Side-chain swaps in a minibinder against a cellulase

The target is a cellulase from Acidithiobacillus ferrivorans.

Target sequence: MAAHLPGFIKAVSPHGFAPDWVAYSPQEGYHLAPQGADGSYNAIRVYLWAGMSNPDTPGAQRILDSVSGMANYLQSHLLPPVSENWQTGATSGTGPTGFSAALIPYLMQKNMNPAVHNQWLRLNADYDRADGLYGKTAHYYDQNLALFALGWVYHTIRFDRNGELKPSWSNRKQ

Starting binder: MDEFERELEELYRELLELREEYARRDADDEEDAEEELLELFAGMDAMFDRFERLFREFIERRRRQ

Predicted starting complex, target first:
């Protein structure tokens, strides 16, 4: 959804997978962008932001419902795909560890505790090397995904229903 | 370290301000709550990209010491 075209997530996620890019014209409506039909490194943030949203925020539940394809996939697969075709629903590959982290808030909002646990186990196995520096294959993008997702899980960037930020790190003396 | 933590706090404060601005707007545009929330997501994307650049710079400074 990086193009920010007019319209709703449901219209561009007919199989429940968010796209990286879509195109729009009055004649065709939403259609294939020059960048292709894949949802991958841009699309993963749609799930992340939707999962981090307050469930009472207008529109949040509709977006979560519109991208349920990822949740359905993770009912029968341990790890997320690296890409999904938004037009066909086809999936391929295995996303990096940052994708597992980004999906934790989303899966928690979906009440999918086994899938949450699987992503958490993967994340923990990879973070034993993150002693202030990321490991040999870590991309800054994956680290950034994990930072936002874990910040939400541990209430570092959680907003209450009054819009107040509740950073958990502000309560620690370290 | 202190500079990185200060930049992080500033980013989260900007995120809070963006969300508060968004909440003030939502009542006038009927049934486009999803579209308004997607504009918030776009703001969060921009902050995500900004933080990635800060984080890269922080790591590279540590490696030079």
């Amino acid at each position: 959804m990086a193009a920010h075209l007019p319209g709703f997530i449901k219209a561009v996620s007919p199989h429940g997978f968010a796209p990286d890019w879509v195109a729009y014209s009055p004649q065709e409506g939403y259609h294939l962008a020059p960048q292709g039909a894949d949802g991958s490194y841009n699309a993963i943030r749609v799930y992340l932001w939707a999962g981090m949203s307050n469930p009472d925020t207008p529109g949040a539940q509709r977006i979560l419902d519109s991208v349920s394809g990822m949740a359905n996939y993770l009912q029968s697969h341990l790890l997320p795909p690296v890409s999904e075709n938004w037009q066909t629903g086809a999936t391929s590959g295995t996303g990096p560890t940052g994708f597992s982290a980004a999906l934790i808030p989303y899966l928690m909002q979906k009440n999918m505790n086994p899938a949450v646990h699987n992503q958490w186990l993967r994340l923990n196995a990879d973070y034993d090397r993150a002693d202030g520096l990321y490991g040999k294959t870590a991309h800054y993008y994956d680290q950034n995904l994990a930072l936002f997702a874990l910040g939400w899980v541990y209430h570092t960037i959680r907003f209450d229903r009054n819009g107040e930020l509740k950073p958990s790190w502000s309560n620690r003396k370290q | 370290m202190d500079e990185f933590e200060r930049e992080l706090e500033e980013l989260y404060r900007e995120l809070l301000e963006l969300r508060e601005e968004y909440a003030r707007r939502d009542a006038d545009d009927e049934e486009d709550a999803e579209e308004e929330l997607l504009e918030l997501f776009a703001g969060m994307d921009a902050m995500f990209d900004r933080f990635e650049r800060l984080f890269r710079e922080f790591i590279e400074r540590r490696r030079r010491q």

All structures and binding effects here are computed, not measured, and may be mistaken.

Mutant 1. R63→M leaves predicted binding about the same. Arginine and methionine, near the end of binder helix 2, both only graze target Y140, so the charge seems to matter little. The starting binder remains the best design so far.

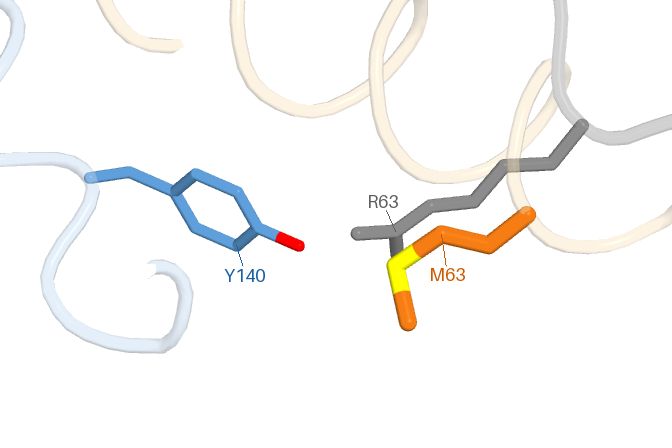
R63→M beside target Y140, with the old side chain gray, the new one orange and target residues blue. Only one of the repeated predictions is pictured each time, with dashes for its possible hydrogen bonds; only those that persist from model to model count as bonds in the text.

Mutant 2. A33→T + F48→Y weakens predicted binding. Both positions lie in helix 2, where A33 touched target P58 and F48 nestled among target R45, W49, Y141, N144, L145 and F148. A hydroxyl may suit that largely nonpolar pocket poorly, but the mutant cannot be placed reliably, and neither swap is isolated.

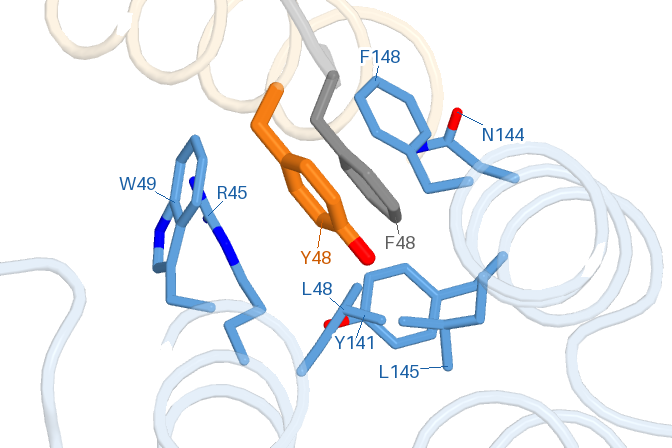
F48→Y with target R45, W49, Y141, N144, L145 and F148.

Mutant 3. F48→A + I59→K is disfavored by the calculation. Alanine removes the pocket-filling ring, while lysine brings a charge to where I59 met target L133 and Y140. Either could cost hydrophobic contact, though the binding geometry is too uncertain to tell.

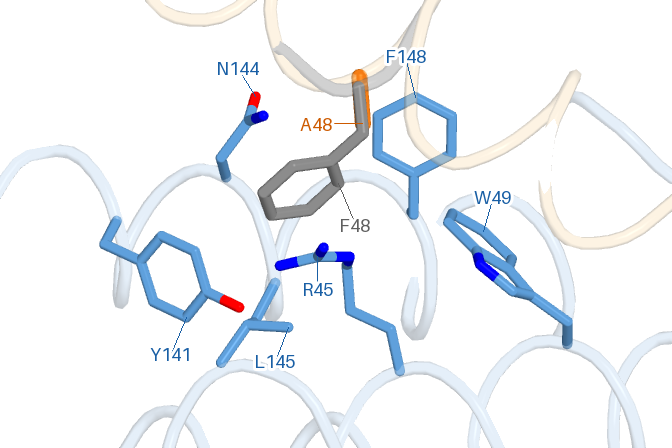
F48→A overlaid on the earlier pose, with target W49, Y141, L145 and F148.

Mutant 4. With A33→F + F48→M, predicted binding is weaker. A bulky ring replaces the methyl beside target P58, and a flexible chain replaces the pocket's ring. No dependable placement emerges. Mutants 2–4 all lose F48, suggesting that it is an anchor, although each carries a second swap.

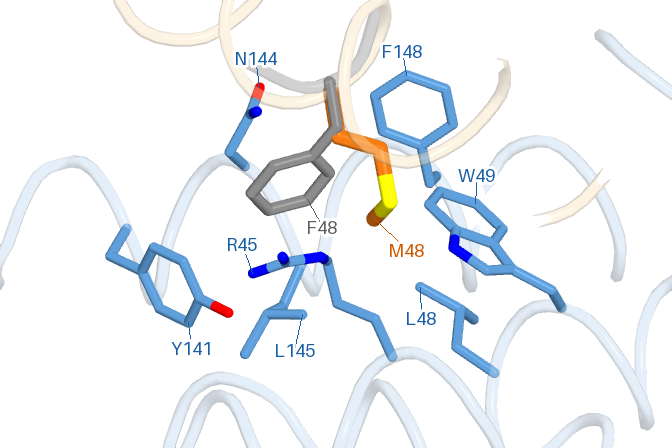
F48→M overlaid on the earlier pose, with target R45, W49, Y141 and F148.

Mutant 5. F55→Y makes predicted binding much stronger. This helix 2 ring moves from target Q143 to L147 as the binder repositions. Helix 1 gains contacts: binder Y12 lies against target F148 and hydrogen-bonds to its backbone, and binder L15 meets target W152. Binder I59 leaves target L133 and Y140, and binder F48 loses a backbone hydrogen bond to target N144. The benefit probably comes from engaging both helices, though the contacts do not show why a hydroxyl prompts this. The mutant becomes the best design so far.

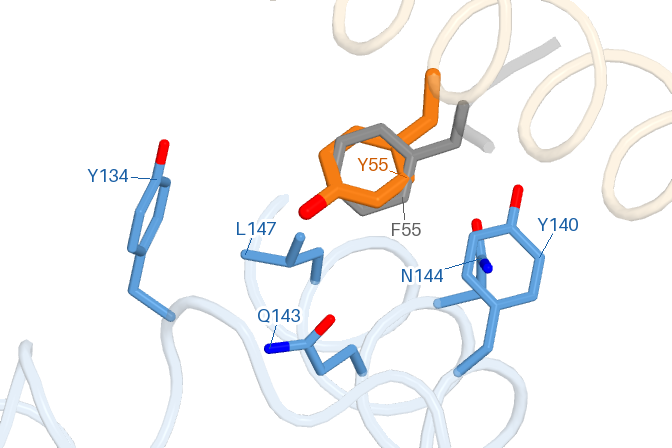
F55→Y with target Y140, Q143, N144 and L147.

Mutant 6. The calculation strongly disfavors E31→L. This helix 2 glutamate had no persistent contact with the target, yet the leucine mutant has no trustworthy bound arrangement. The contacts do not explain the result.

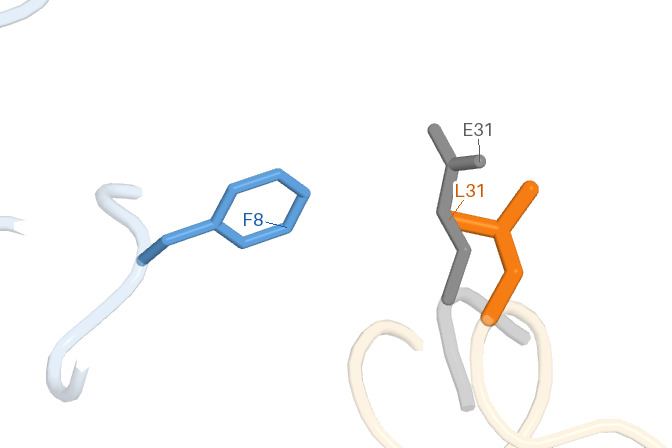
E31→L overlaid on the earlier pose, near target F8.

Mutant 7. Predicted binding is stronger with E36→I + L37→I. In helix 2, E36 had no lasting partner, whereas I36 rests against target P58. I37 keeps leucine's contacts with target G59, A60 and I63 and adds T57. Binder R25 also reaches P58, while binder R19 and E30 lose contacts with target M52 and R62, respectively. Better nonpolar cover of this target loop plausibly helps, but the credit cannot be divided. Both swaps join Y55 in the best design so far.

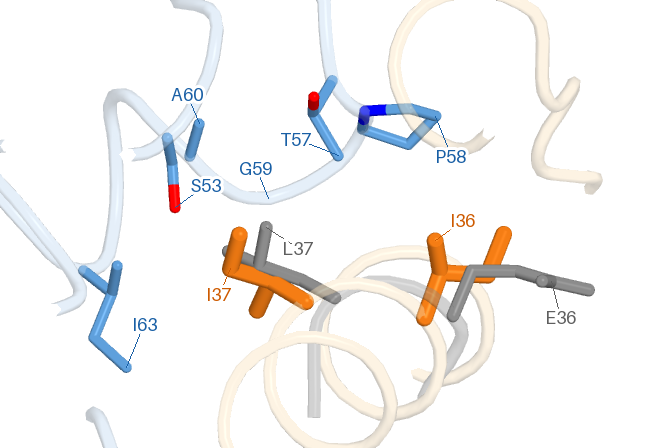
E36→I + L37→I with target T57, P58, G59, A60 and I63.

Mutant 8. Y12→F + R19→Y gives weaker predicted binding. In helix 1, F12 still touches target F148, G151, W152 and H155 but cannot hydrogen-bond to the F148 backbone. Y19 retains arginine's neighbors, target S53, N54 and W152, and adds contact with M52 and W169, but loses the hydrogen bond to the M52 backbone. Binder E20 also loses its bond to target N54. The added contacts apparently do not make up for the polar losses.

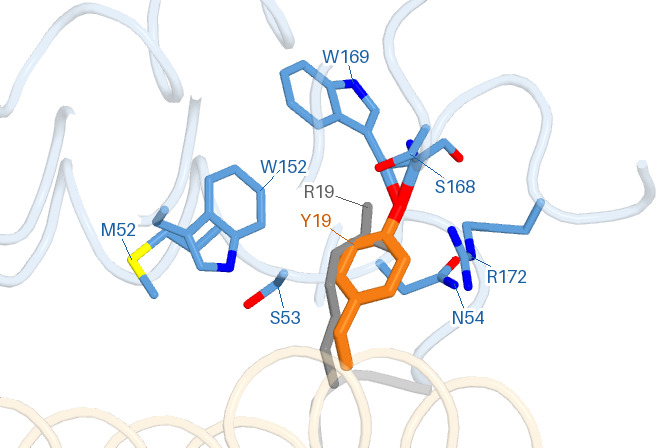
R19→Y with target M52, S53, N54, W152 and W169.

Mutant 9. R19→Y + L40→M is strongly disfavored by the calculation. In helix 2, M40 settles against target S53, which leucine only brushed. Y19 touches target M52 and W152 without arginine's hydrogen bond, and binder Y12 comes away from target F148 and W152. Helix 1 appears to loosen, though either swap could contribute.

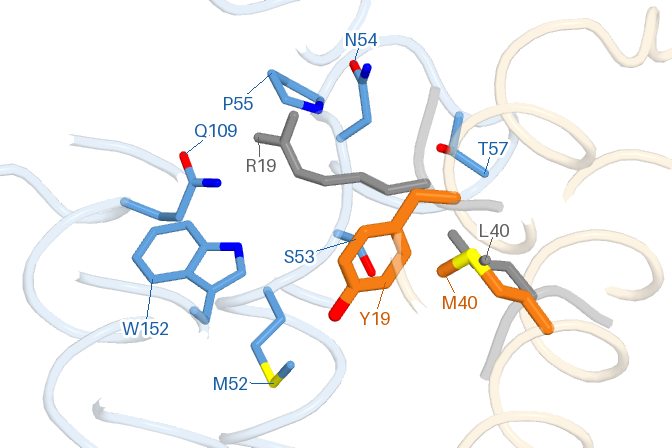
R19→Y + L40→M with target M52, S53, N54, T57 and W152.

Mutant 10. For R19→M + E30→R, predicted binding is much weaker. The binder shifts, leaving M19 against target W49 and M52 with no hydrogen bond. In helix 2, E30 only skimmed target R62, while R30 meets target Y24. Binder E20 loses its bond to target N54, and binder E34 its bond to the target F8 backbone. Losing R19 or placing a positive charge near R62 could be responsible.

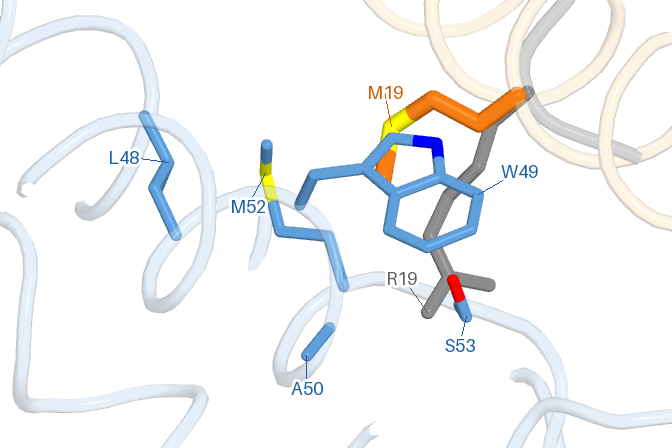
R19→M, with the old binder overlaid on the new pose, near target W49, M52 and S53.

Mutant 11. R19→Y alone makes predicted binding much weaker. Tyrosine touches target M52 and S53 but gives up N54, W152 and the M52 backbone hydrogen bond. Binder Y12 also loses target F148, and binder L15 loses target W152. Arginine's long, hydrogen-bonding side chain probably helps seat helix 1, consistent with all four mutants that replace it.

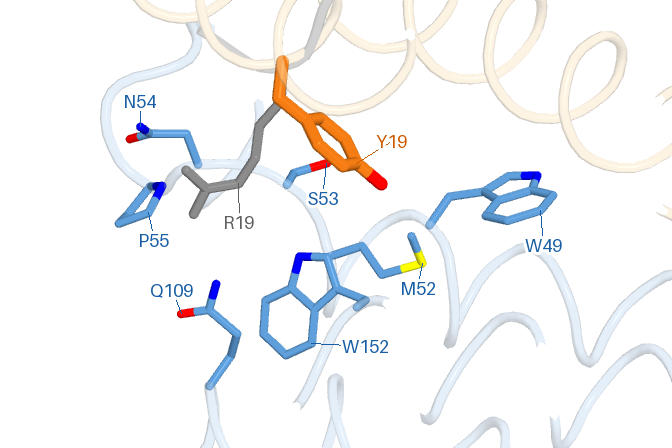
R19→Y with target M52, S53, N54 and W152.

Mutant 12. The calculation is essentially indifferent to F41→Y. This helix 2 ring stays against target W49 and I63, trading nonpolar contact with A50 for a hydrogen bond to its backbone. The bond may merely repay the cost of burying a hydroxyl. The best design so far keeps F41.

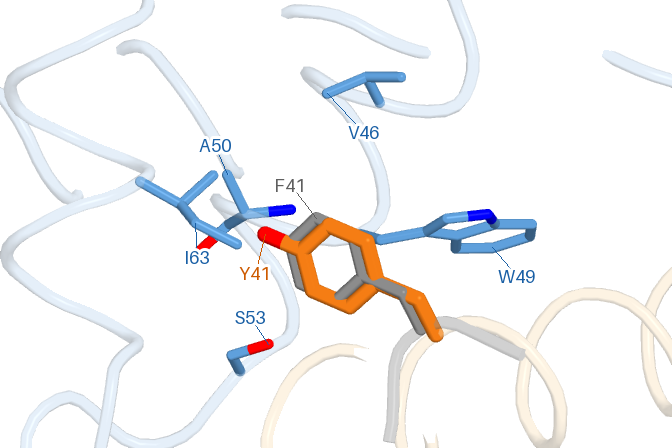
F41→Y with target W49, A50 and I63.

Mutant 13. With Y12→F alone, predicted binding hardly changes. The ring keeps target F148, G151, W152 and H155 as neighbors, so the lost backbone hydrogen bond seems dispensable. This points to R19→Y as the likelier liability in mutant 8. Y12 is retained.

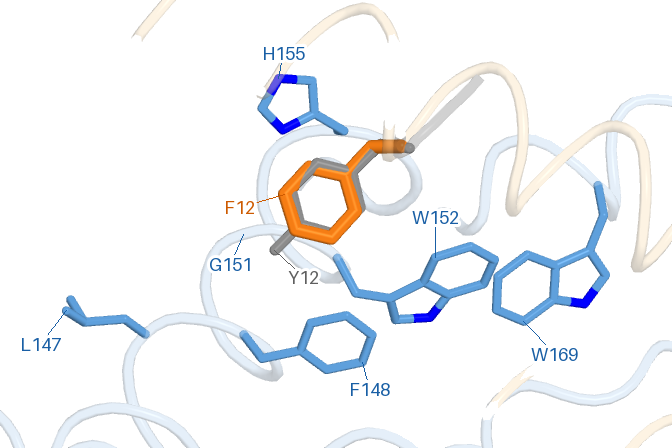
Y12→F with target F148, G151, W152 and H155.

Mutant 14. E34→D is neither favored nor disfavored. From helix 2, glutamate hydrogen-bonded to the backbone of target G7, F8 and I9. The shorter aspartate loses those bonds, still touches I9 and forms a salt bridge with target R62. The two arrangements appear comparable, and E34 stays.

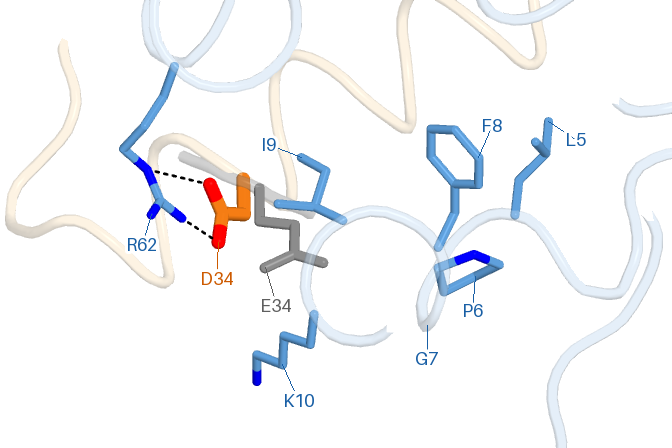
E34→D with target G7, F8, I9 and R62.

Mutant 15. Combining Y12→F + E34→D leaves predicted binding largely unchanged. F12 lacks tyrosine's hydrogen bond and its contact with target H155 but holds target F148, G151 and W152. D34 again exchanges backbone bonds for target R62. The swaps are tolerated together, but neither is carried forward.

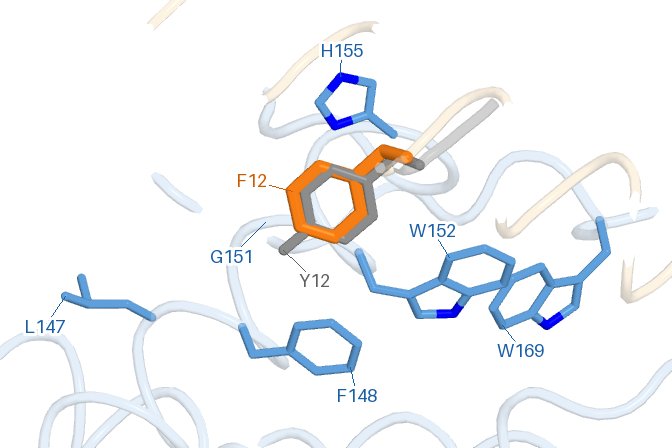
Y12→F with target F148, G151, W152 and H155.

Mutant 16. Predicted binding stays level with D45→E. Both acids, in binder helix 2, form a salt bridge with target R45 and both touch and hydrogen-bond to target W49. The site seems to accommodate the extra methylene without benefit, and D45 is kept.

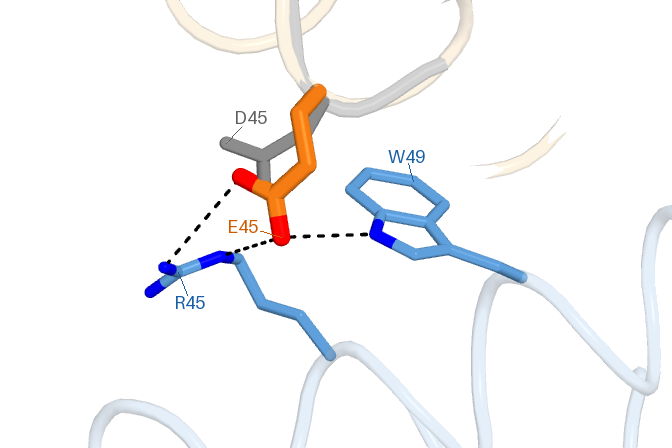
Binder D45→E with target R45 and W49.

The best design overall is mutant 7, which carries E36→I + L37→I + F55→Y and is predicted to bind much more strongly than the starting binder.

Final binder: MDEFERELEELYRELLELREEYARRDADDEEDAEEIILELFAGMDAMFDRFERLYREFIERRRRQ

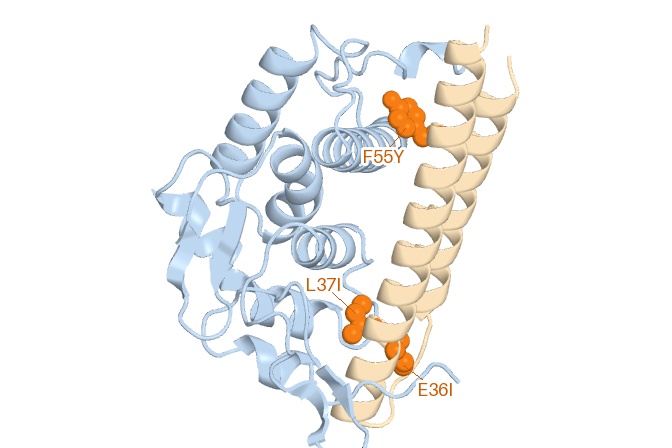
The final complex, with the target pale blue, the binder pale orange and side chains that differ from the start as orange spheres.

Against this target, the predictions favor a binder that engages both helices. Helix 2 carries F48 in the pocket lined by target W49, Y141, L145 and F148, and tyrosine rather than phenylalanine at 55, beside target Y140, N144 and L147. The isoleucine pair at binder 36 and 37 covers the target's T57–A60 stretch. Either phenylalanine or tyrosine suits binder 41, and either acid suits binder 34 and 45. On helix 1, the calculation favors arginine at 19, bonded to the target M52 backbone, and accepts either phenylalanine or tyrosine at 12 against target F148 and W152. It argues against replacing binder R19, against leucine at binder 31 despite the lack of steady contacts there, and, on evidence from paired swaps only, against replacing binder F48.